Here is a nanobody set against CheY, or a CheY-like receiver domain, from Thermoflavifilum. Its residues are numbered sequentially along the chain, not by an antibody scheme.

The target: MNAIAKYHLIMIVDDNYIDRYVAESCLKKLQVCEQVVSVESGQEALQYLQSHESSPESVPDIILLDIRMPGMDGFEFLDAFSKLSASIREHCEIVMLSSTIDPYDLDRIKQHEIVKRFLSKPFSKDAALSL

The starting binder: QVQLVESGGGLVQAGGSLRLSCAASGSIASVLYAGWYRQAPGKQRELVAAIDSDGTLKYADSVKGRFTISRDNAKNTVYLQMNSLKPGDTAVYYCNLDDIEGVMIGIYWGQGTQVTVSS

This is the structural model for those sequences.
């Protein structure tokens, strides 16, 4: 009997090709979600969210957000995300990703109460199943 | 899913004391970190006091010697004893618990309890 995926759409925001590939592969293999959208930057992620504001099926259930990215980093993305419409902010759960679990990053994440969960990279099968 | 309920806030005169309590319930795997943060209007939420999983205590410089954090593991409850209160301590106080299960850290917050210190 086929299981229904827990999520419809998960977005991956990470500038690193290998990290995006690993995360997408884990999510697809374990059938955690029906669709994955991956983008290379915070700017691309914001553009996606803004352009799909009126399309509920295209708004991610989960955004896997890398902390360290060139240009707009993960924290700068969170600031911009907080200004988006309530329909997006209340639908999307942001899960932060970092190469290391750093006390300073955790303290800074806590300034953004919308972030409820945090993971270390690389994105693993255990991480995918914990979503 | 962890649920946090704060209590013990209120109005108190400068120099007075309050004791905040935070009861944690639900599916708690392994407490990585527990503590208290506060937020005054127009300011960022700031750390007040915390206890790590090994019992190490941390305090903001502004509250050292006046506030004491403690934990009752049997009741999954964290306390903040606040003595020698000052008007600058006026804020909403939030209980925080970081629960770790495998590779995932869950960050949980209570709804907050108001503390108002009058001169």
């Amino acid at each position: 009997m086929n299981a229904i995926a827990k999520y419809h759409l998960i977005m991956i925001v990470d500038d690193n090709y290998i990290d995006r590939y690993v995360a997408e592969s884990c999510l697809k293999k374990l059938q955690v979600c029906e669709q994955v959208v991956s983008v290379e930057s915070g700017q691309e992620a914001l553009q996606y969210l803004q352009s799909h504001e009126s399309s509920p099926e295209s708004v991610p259930d989960i955004i896997l957000l890398d902390i360290r990215m060139p240009g707009m980093d993960g924290f700068e993305f969170l600031d911009a995300f907080s200004k988006l419409s309530a329909s997006i902010r209340e639908h999307c759960e942001i899960v932060m990703l970092s190469s290391t679990i750093d006390p300073y990053d955790l303290d800074r994440i806590k300034q953004h109460e919308i972030v409820k969960r945090f993971l270390s990279k690389p994105f693993s099968k255990d991480a995918a199943l914990s979503l | 899913q962890v649920q946090l309920v704060e209590s013990g806030g209120g109005l108190v005169q400068a120099g007075g004391s309050l004791r905040l309590s935070c009861a944690a319930s639900g599916s708690i795997a392994s407490v990585l970190y527990a503590g208290w943060y506060r937020q005054a209007p127009g300011k960022q939420r700031e750390l007040v006091a915390a206890i790590d999983s090994d019992g190490t205590l941390k305090y903001a410089d502004s509250v050292k010697g006046r506030f004491t954090i403690s934990r009752d593991n049997a009741k999954n409850t964290v306390y903040l004893q606040m003595n020698s209160l000052k008007p600058g301590d006026t804020a909403v106080y939030y209980c925080n618990l970081d629960d770790i299960e495998g590779v995932m850290i869950g960050i949980y917050w209570g709804q907050g309890t108001q503390v108002t210190v009058s001169s």

The binder's CDR3 lies along a strand of the target, with Ile105 and Ile107 making backbone hydrogen bonds to the target's Phe118 and Lys116. Beside this pairing, the target's Lys110 is surrounded by the binder's Tyr37, Asn96, Asp98 and Trp109, and the framework's Arg45 forms a salt bridge with the target's Glu113. Every structure and every change in binding here is a computer prediction, with nothing measured at the bench. Each substitution is in the binder, and each variant is built on the running best and compared with it.

We begin with D98S and M104F, both in CDR3. Asp98 forms a salt bridge with the target's Lys110, while Met104 rests on its Arg117, Leu119, Ser130 and Leu131. The pair is predicted to weaken binding greatly, and no reliable pose emerges. Either the lost charge or the bulky ring could be responsible.

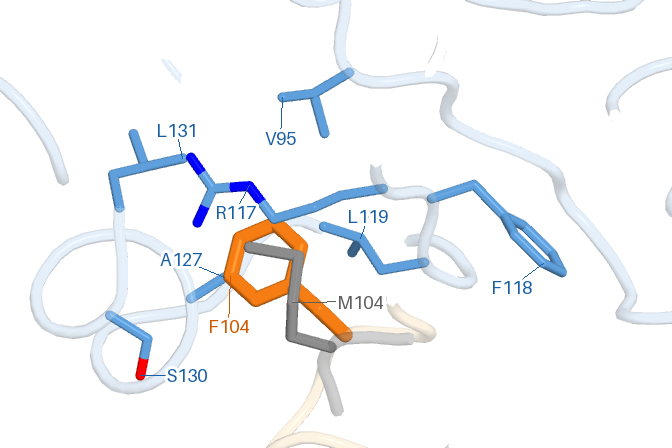
M104F near the target's Arg117, Leu119 and Ser130, with the old side chain gray, the new one orange and target residues blue. Only one of the repeated predictions is pictured each time, with dashes for its possible hydrogen bonds; the text follows the consensus of the predictions, so the two can differ.

Next, M104L replaces that same methionine, and I107F replaces an isoleucine lying against the target's Leu106, Lys110 and Lys116. This combination is predicted to be very harmful. With no trustworthy pose to inspect, we cannot say which side chain is at fault.

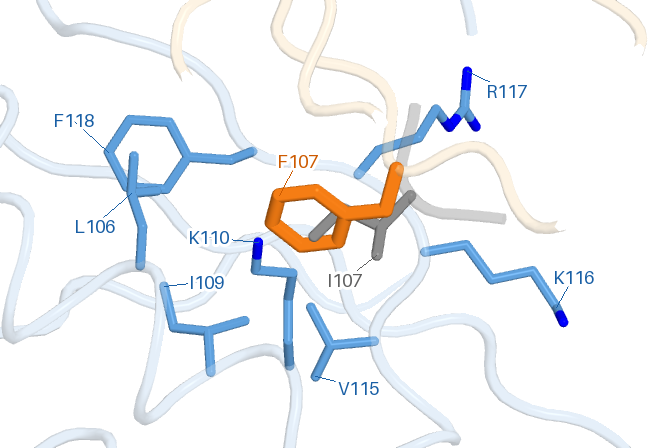
I107F among the target's Leu106, Lys110, Lys116 and Phe118.

Now I107F, at the same site, is paired with Y33K in CDR1, where the tyrosine only grazes the target's Asp107 and Lys110. Together they are predicted to strengthen binding, and both enter the running best. Lys33 forms a salt bridge with the target's Asp107. Phe107 keeps the isoleucine's contacts and backbone bond, and also reaches the target's Ile109, Val115, Arg117 and Phe118. A new charge pair and a better-filled hollow are both plausible contributors, though the contacts don't explain why the same phenylalanine fared so differently a moment ago.

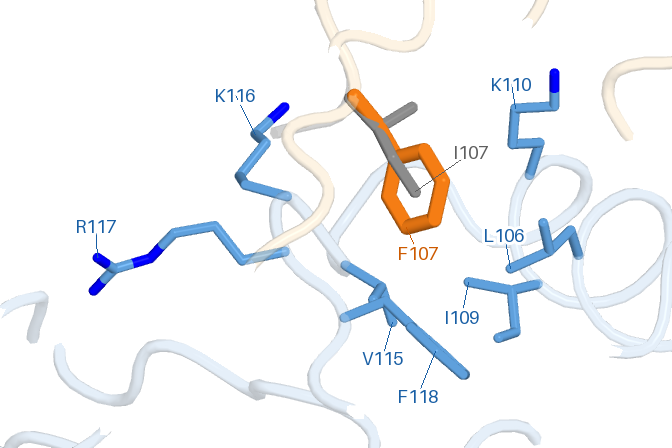
I107F with the target's Leu106, Ile109, Val115 and Phe118 around it.

D98A comes on its own, replacing an aspartate that now lies against the target's Lys110 as well as pairing with its charge. The prediction is much weaker binding, with no dependable pose. Alanine has neither the charge nor the reach, which suggests that this salt bridge helps anchor the complex.

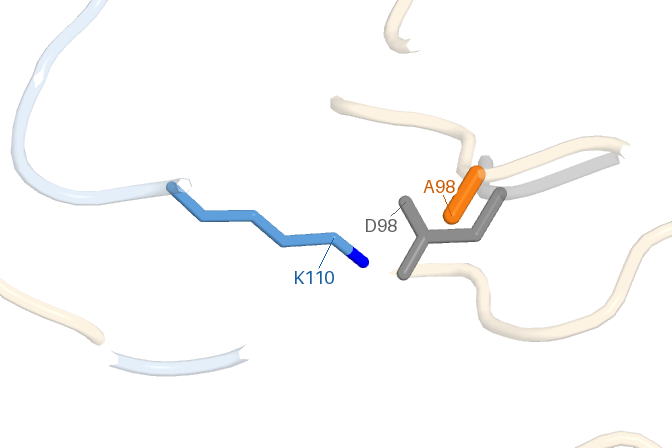
D98A beside the target's Lys110.

D98T puts threonine in place of that salt-bridging aspartate, while L32I changes a CDR1 leucine that just brushes the target's Leu106. Binding is predicted to weaken sharply. Thr98 still hydrogen-bonds to the target's Lys110, Ile32 makes no lasting contact, and Phe107 loses touch with the target's Val115. A neutral hydroxyl is probably a poor stand-in for a carboxylate, although Ile32 may share the blame.

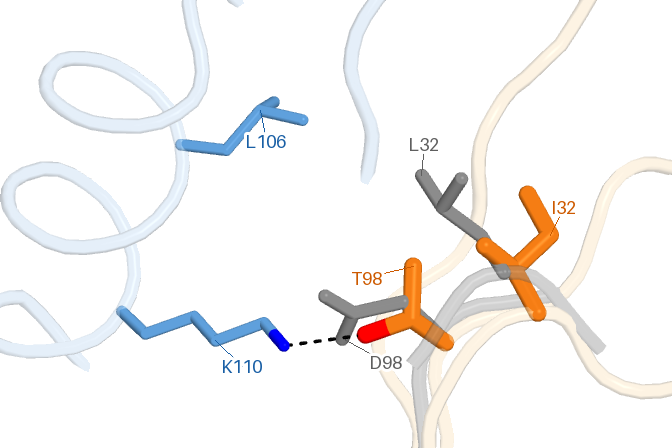
D98T and L32I with the target's Lys110 and Leu106.

What about M104L alone? In the running best, the methionine covers the target's Arg117, Leu119 and Ser130. The substitution is predicted to be harmless but no improvement, so methionine stays. Leucine gives up Ser130 and holds the other contacts, while the binder's Tyr37 gains a hydrogen bond to the target's Lys110. Either aliphatic side chain seems adequate in this background.

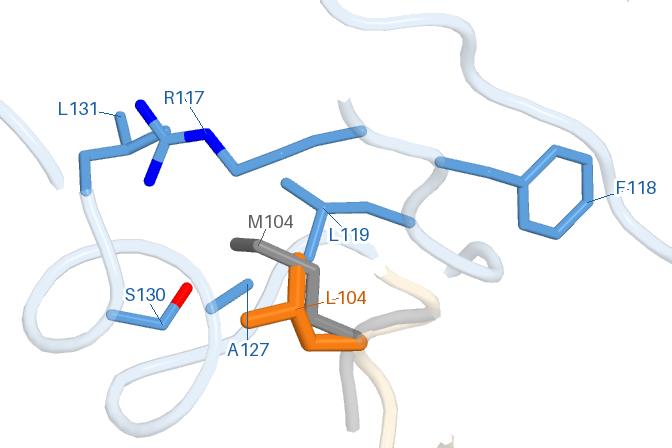
M104L over the target's Arg117, Leu119 and Ser130.

D98E lengthens the acid that pairs with the target's Lys110, and F107Y adds a hydroxyl to the ring sitting among its Leu106, Ile109 and Val115. Conservative as they look, they are predicted to do great harm, and the pose becomes uncertain. Glutamate may misplace the charge, or the hydroxyl may be unwelcome among nonpolar neighbours.

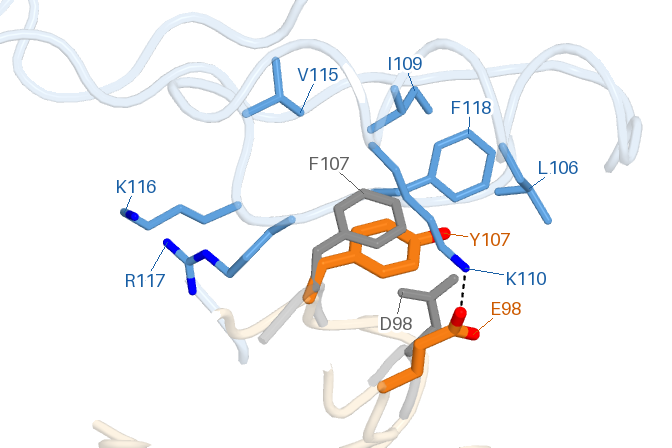
F107Y and D98E with the target's Ile109, Lys110 and Val115.

Then come N96Q and V103I, both in CDR3. Asn96 hydrogen-bonds to the target's Lys110, and Val103 touches its Asp126 and Ala127. Predicted binding stays about the same, and neither is kept. Gln96 trades the hydrogen bond for simple packing on Lys110, while Ile103 lies on the target's Leu119 and Ala127. Both sites may be forgiving, or a loss and a gain may cancel.

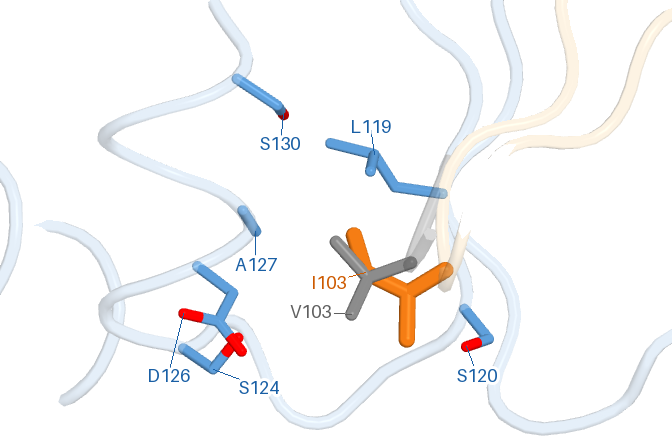
V103I near the target's Leu119, Asp126 and Ala127.

I105L only moves a branch, in a CDR3 residue that sits against the target's Ile101, Leu106 and Phe118. This is predicted to weaken binding severely. Leucine keeps the backbone bond and most of the packing, but loses Ile101. Shape evidently matters: isoleucine's branch near the backbone may both fit this patch and favor an extended strand.

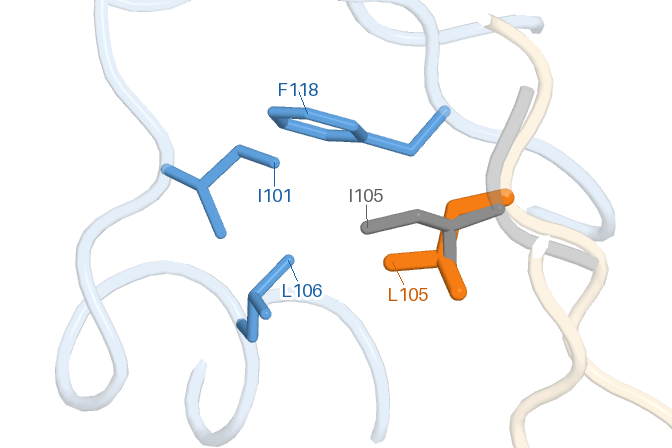
I105L against the target's Ile101, Leu106 and Phe118.

V103W and G106K both add bulk to CDR3, replacing the valine by the target's Asp126 and Ala127 and a glycine that hardly meets its Lys116. The pair is predicted to be harmless, without any gain, and is set aside. Trp103 exchanges the valine's packing for a backbone hydrogen bond to the target's Ser120, and the binder's Lys106 leans on the target's Arg117. There seems to be room here, though the nearby like charges could offset any benefit.

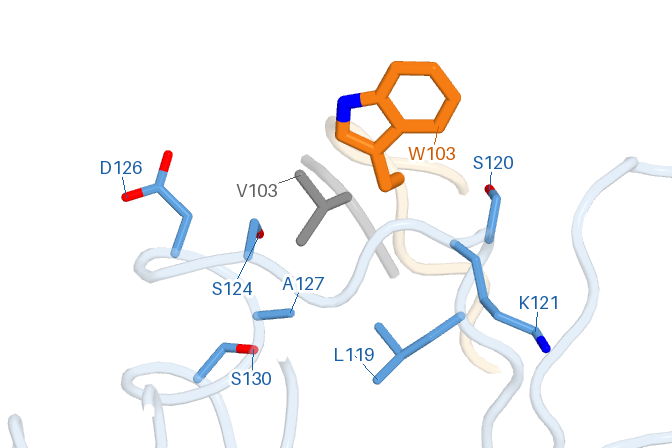
V103W near the target's Leu119, Ser120 and Ala127.

K58N and D98G each replace a salt-bridging residue: Lys58 in CDR2 pairs with the target's Asp107, and Asp98 with its Lys110. The predicted effect is very harmful, leaving no credible pose. Given the alanine result, losing Asp98 could suffice, so we learn little about Lys58.

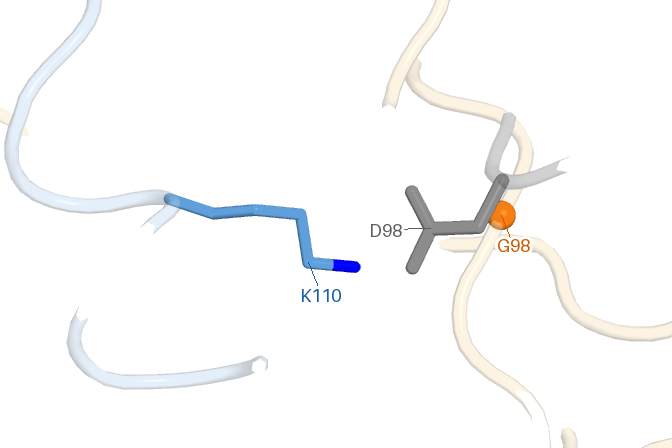
D98G beside the target's Lys110, with the variant overlaid on the earlier design's pose.

V103T swaps a methyl for a hydroxyl on the valine that touches the target's Asp126 and Ala127. It is predicted to be helpful, and joins the running best. In place of that packing, Thr103 makes a backbone hydrogen bond to the target's Ser120, extending the strand pairing. Tryptophan made this bond too, in a variant with no net gain, so the bond may not be the whole story. A small polar side chain perhaps suits this edge better.

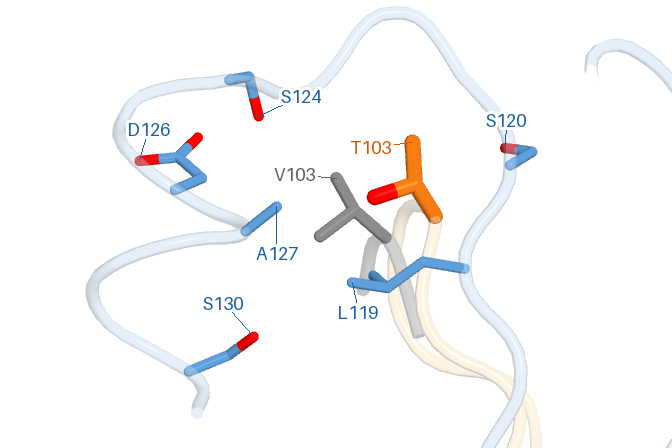
V103T near the target's Ser120, Asp126 and Ala127.

Now take I105Y with G106L. The isoleucine nestles against the target's Ile101, Leu106 and Phe118, and the glycine skims its Lys116 and Arg117. Much weaker binding is predicted. Tyr105 loses the target's Leu106, the new leucine rests on its Arg117, and the backbone bond from Thr103 to its Ser120 disappears. The added bulk may disturb the paired strand, though we cannot assign that to either substitution.

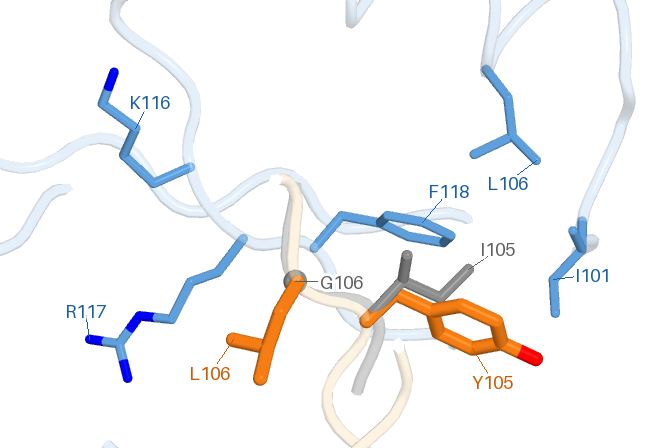
I105Y and G106L with the target's Ile101, Leu106, Arg117 and Phe118.

K33Y restores the original tyrosine in place of the lysine that pairs with the target's Asp107. This reversal is predicted to weaken binding. Tyr33 makes only glancing contact with the target's Pro103 and Leu106, and a new hydrogen bond from the binder's Tyr37 to the target's Asp107 apparently fails to compensate. So lysine contributes in its own right, probably through its salt bridge.

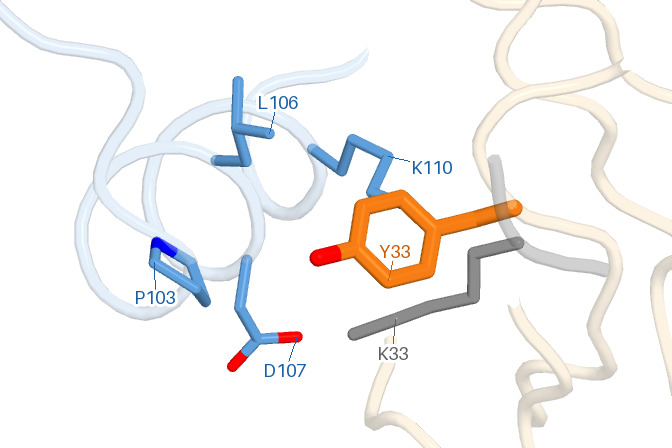
K33Y near the target's Pro103, Leu106 and Asp107.

D98H and F107V replace the acid on the target's Lys110 and the ring that spans its Leu106, Ile109, Val115 and Phe118. The variant is predicted to be very harmful, and it settles into no convincing pose. Histidine lacks the negative charge and valine would fill less of the hollow, so either could account for it.

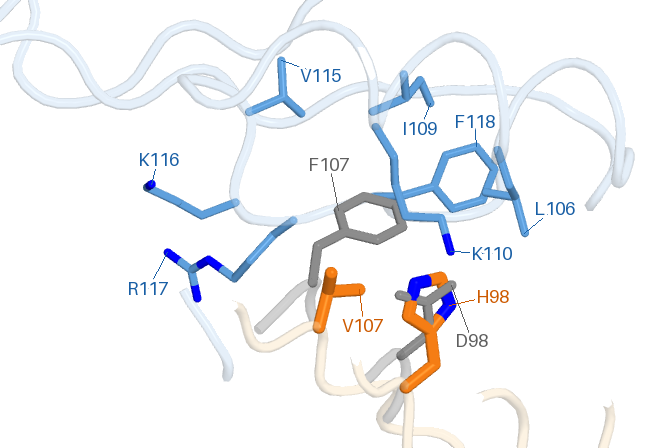
F107V and D98H with the target's Ile109, Lys110 and Phe118, the variant overlaid on the earlier design's pose.

K33E reverses the charge that pairs with the target's Asp107, and T56I changes a CDR2 threonine with no regular target contact. The two are predicted to strengthen binding, and both are kept. Glu33 sits near the like charge of Asp107 but forms a salt bridge with the target's Lys110, while Ile56 also stays clear of the target. Position 33 can apparently find a partner with either charge. The new bridge is the likelier explanation, but an indirect effect of Ile56 cannot be excluded.

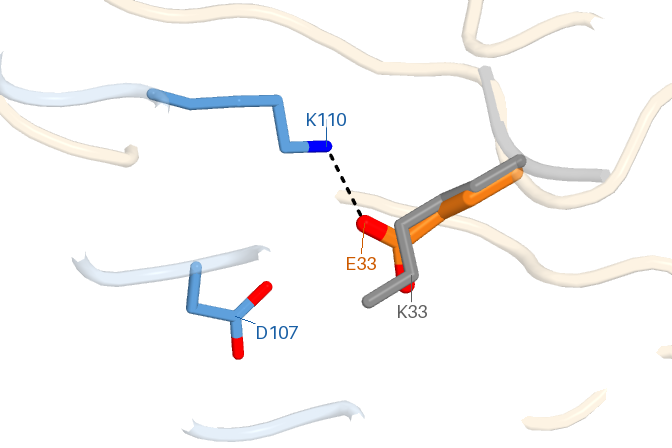
K33E with the target's Asp107 and Lys110.

That variant is the best overall. It carries Y33E, T56I, V103T and I107F, and is predicted to bind far more strongly than the starting design, with a confidently modelled interface.

Its sequence: QVQLVESGGGLVQAGGSLRLSCAASGSIASVLEAGWYRQAPGKQRELVAAIDSDGILKYADSVKGRFTISRDNAKNTVYLQMNSLKPGDTAVYYCNLDDIEGTMIGFYWGQGTQVTVSS

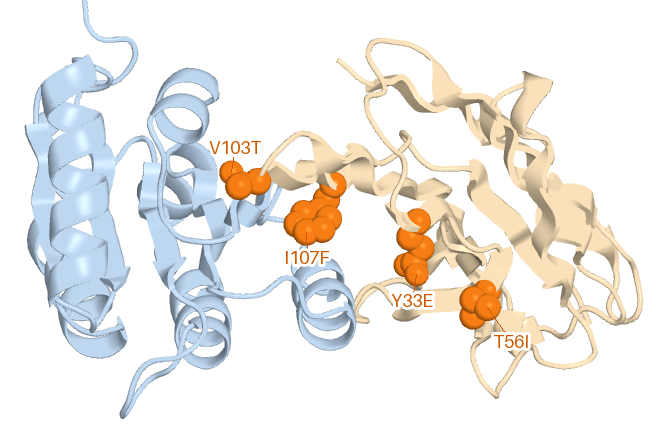
The whole final complex, with the target pale blue, the binder pale orange and the side chains that differ from the start as orange spheres.

So what does this target want? The predictions favor negative charge around its Lys110, above all from the binder's Asp98. Every variant that replaces this aspartate fares far worse, even the one with glutamate, though only alanine is tried alone. The binder's Tyr37, Asn96 and Trp109 complete that site. Position 33 does better with a charged side chain than with tyrosine, and in the best design Glu33 engages the target's Lys110 while Lys58 pairs with its Asp107 and Arg45 with its Glu113.

The predictions also favor a CDR3 whose backbone pairs with the target's Lys116, Phe118 and Ser120. Along that stretch of the binder, they point to threonine at 103, methionine or leucine at 104, isoleucine at 105 and, alongside a charged residue 33, phenylalanine at 107. They argue against removing Asp98 or reshaping Ile105, even to leucine, and offer no support for tyrosine or valine at 107 or extra bulk at 106, although those appear only in combinations.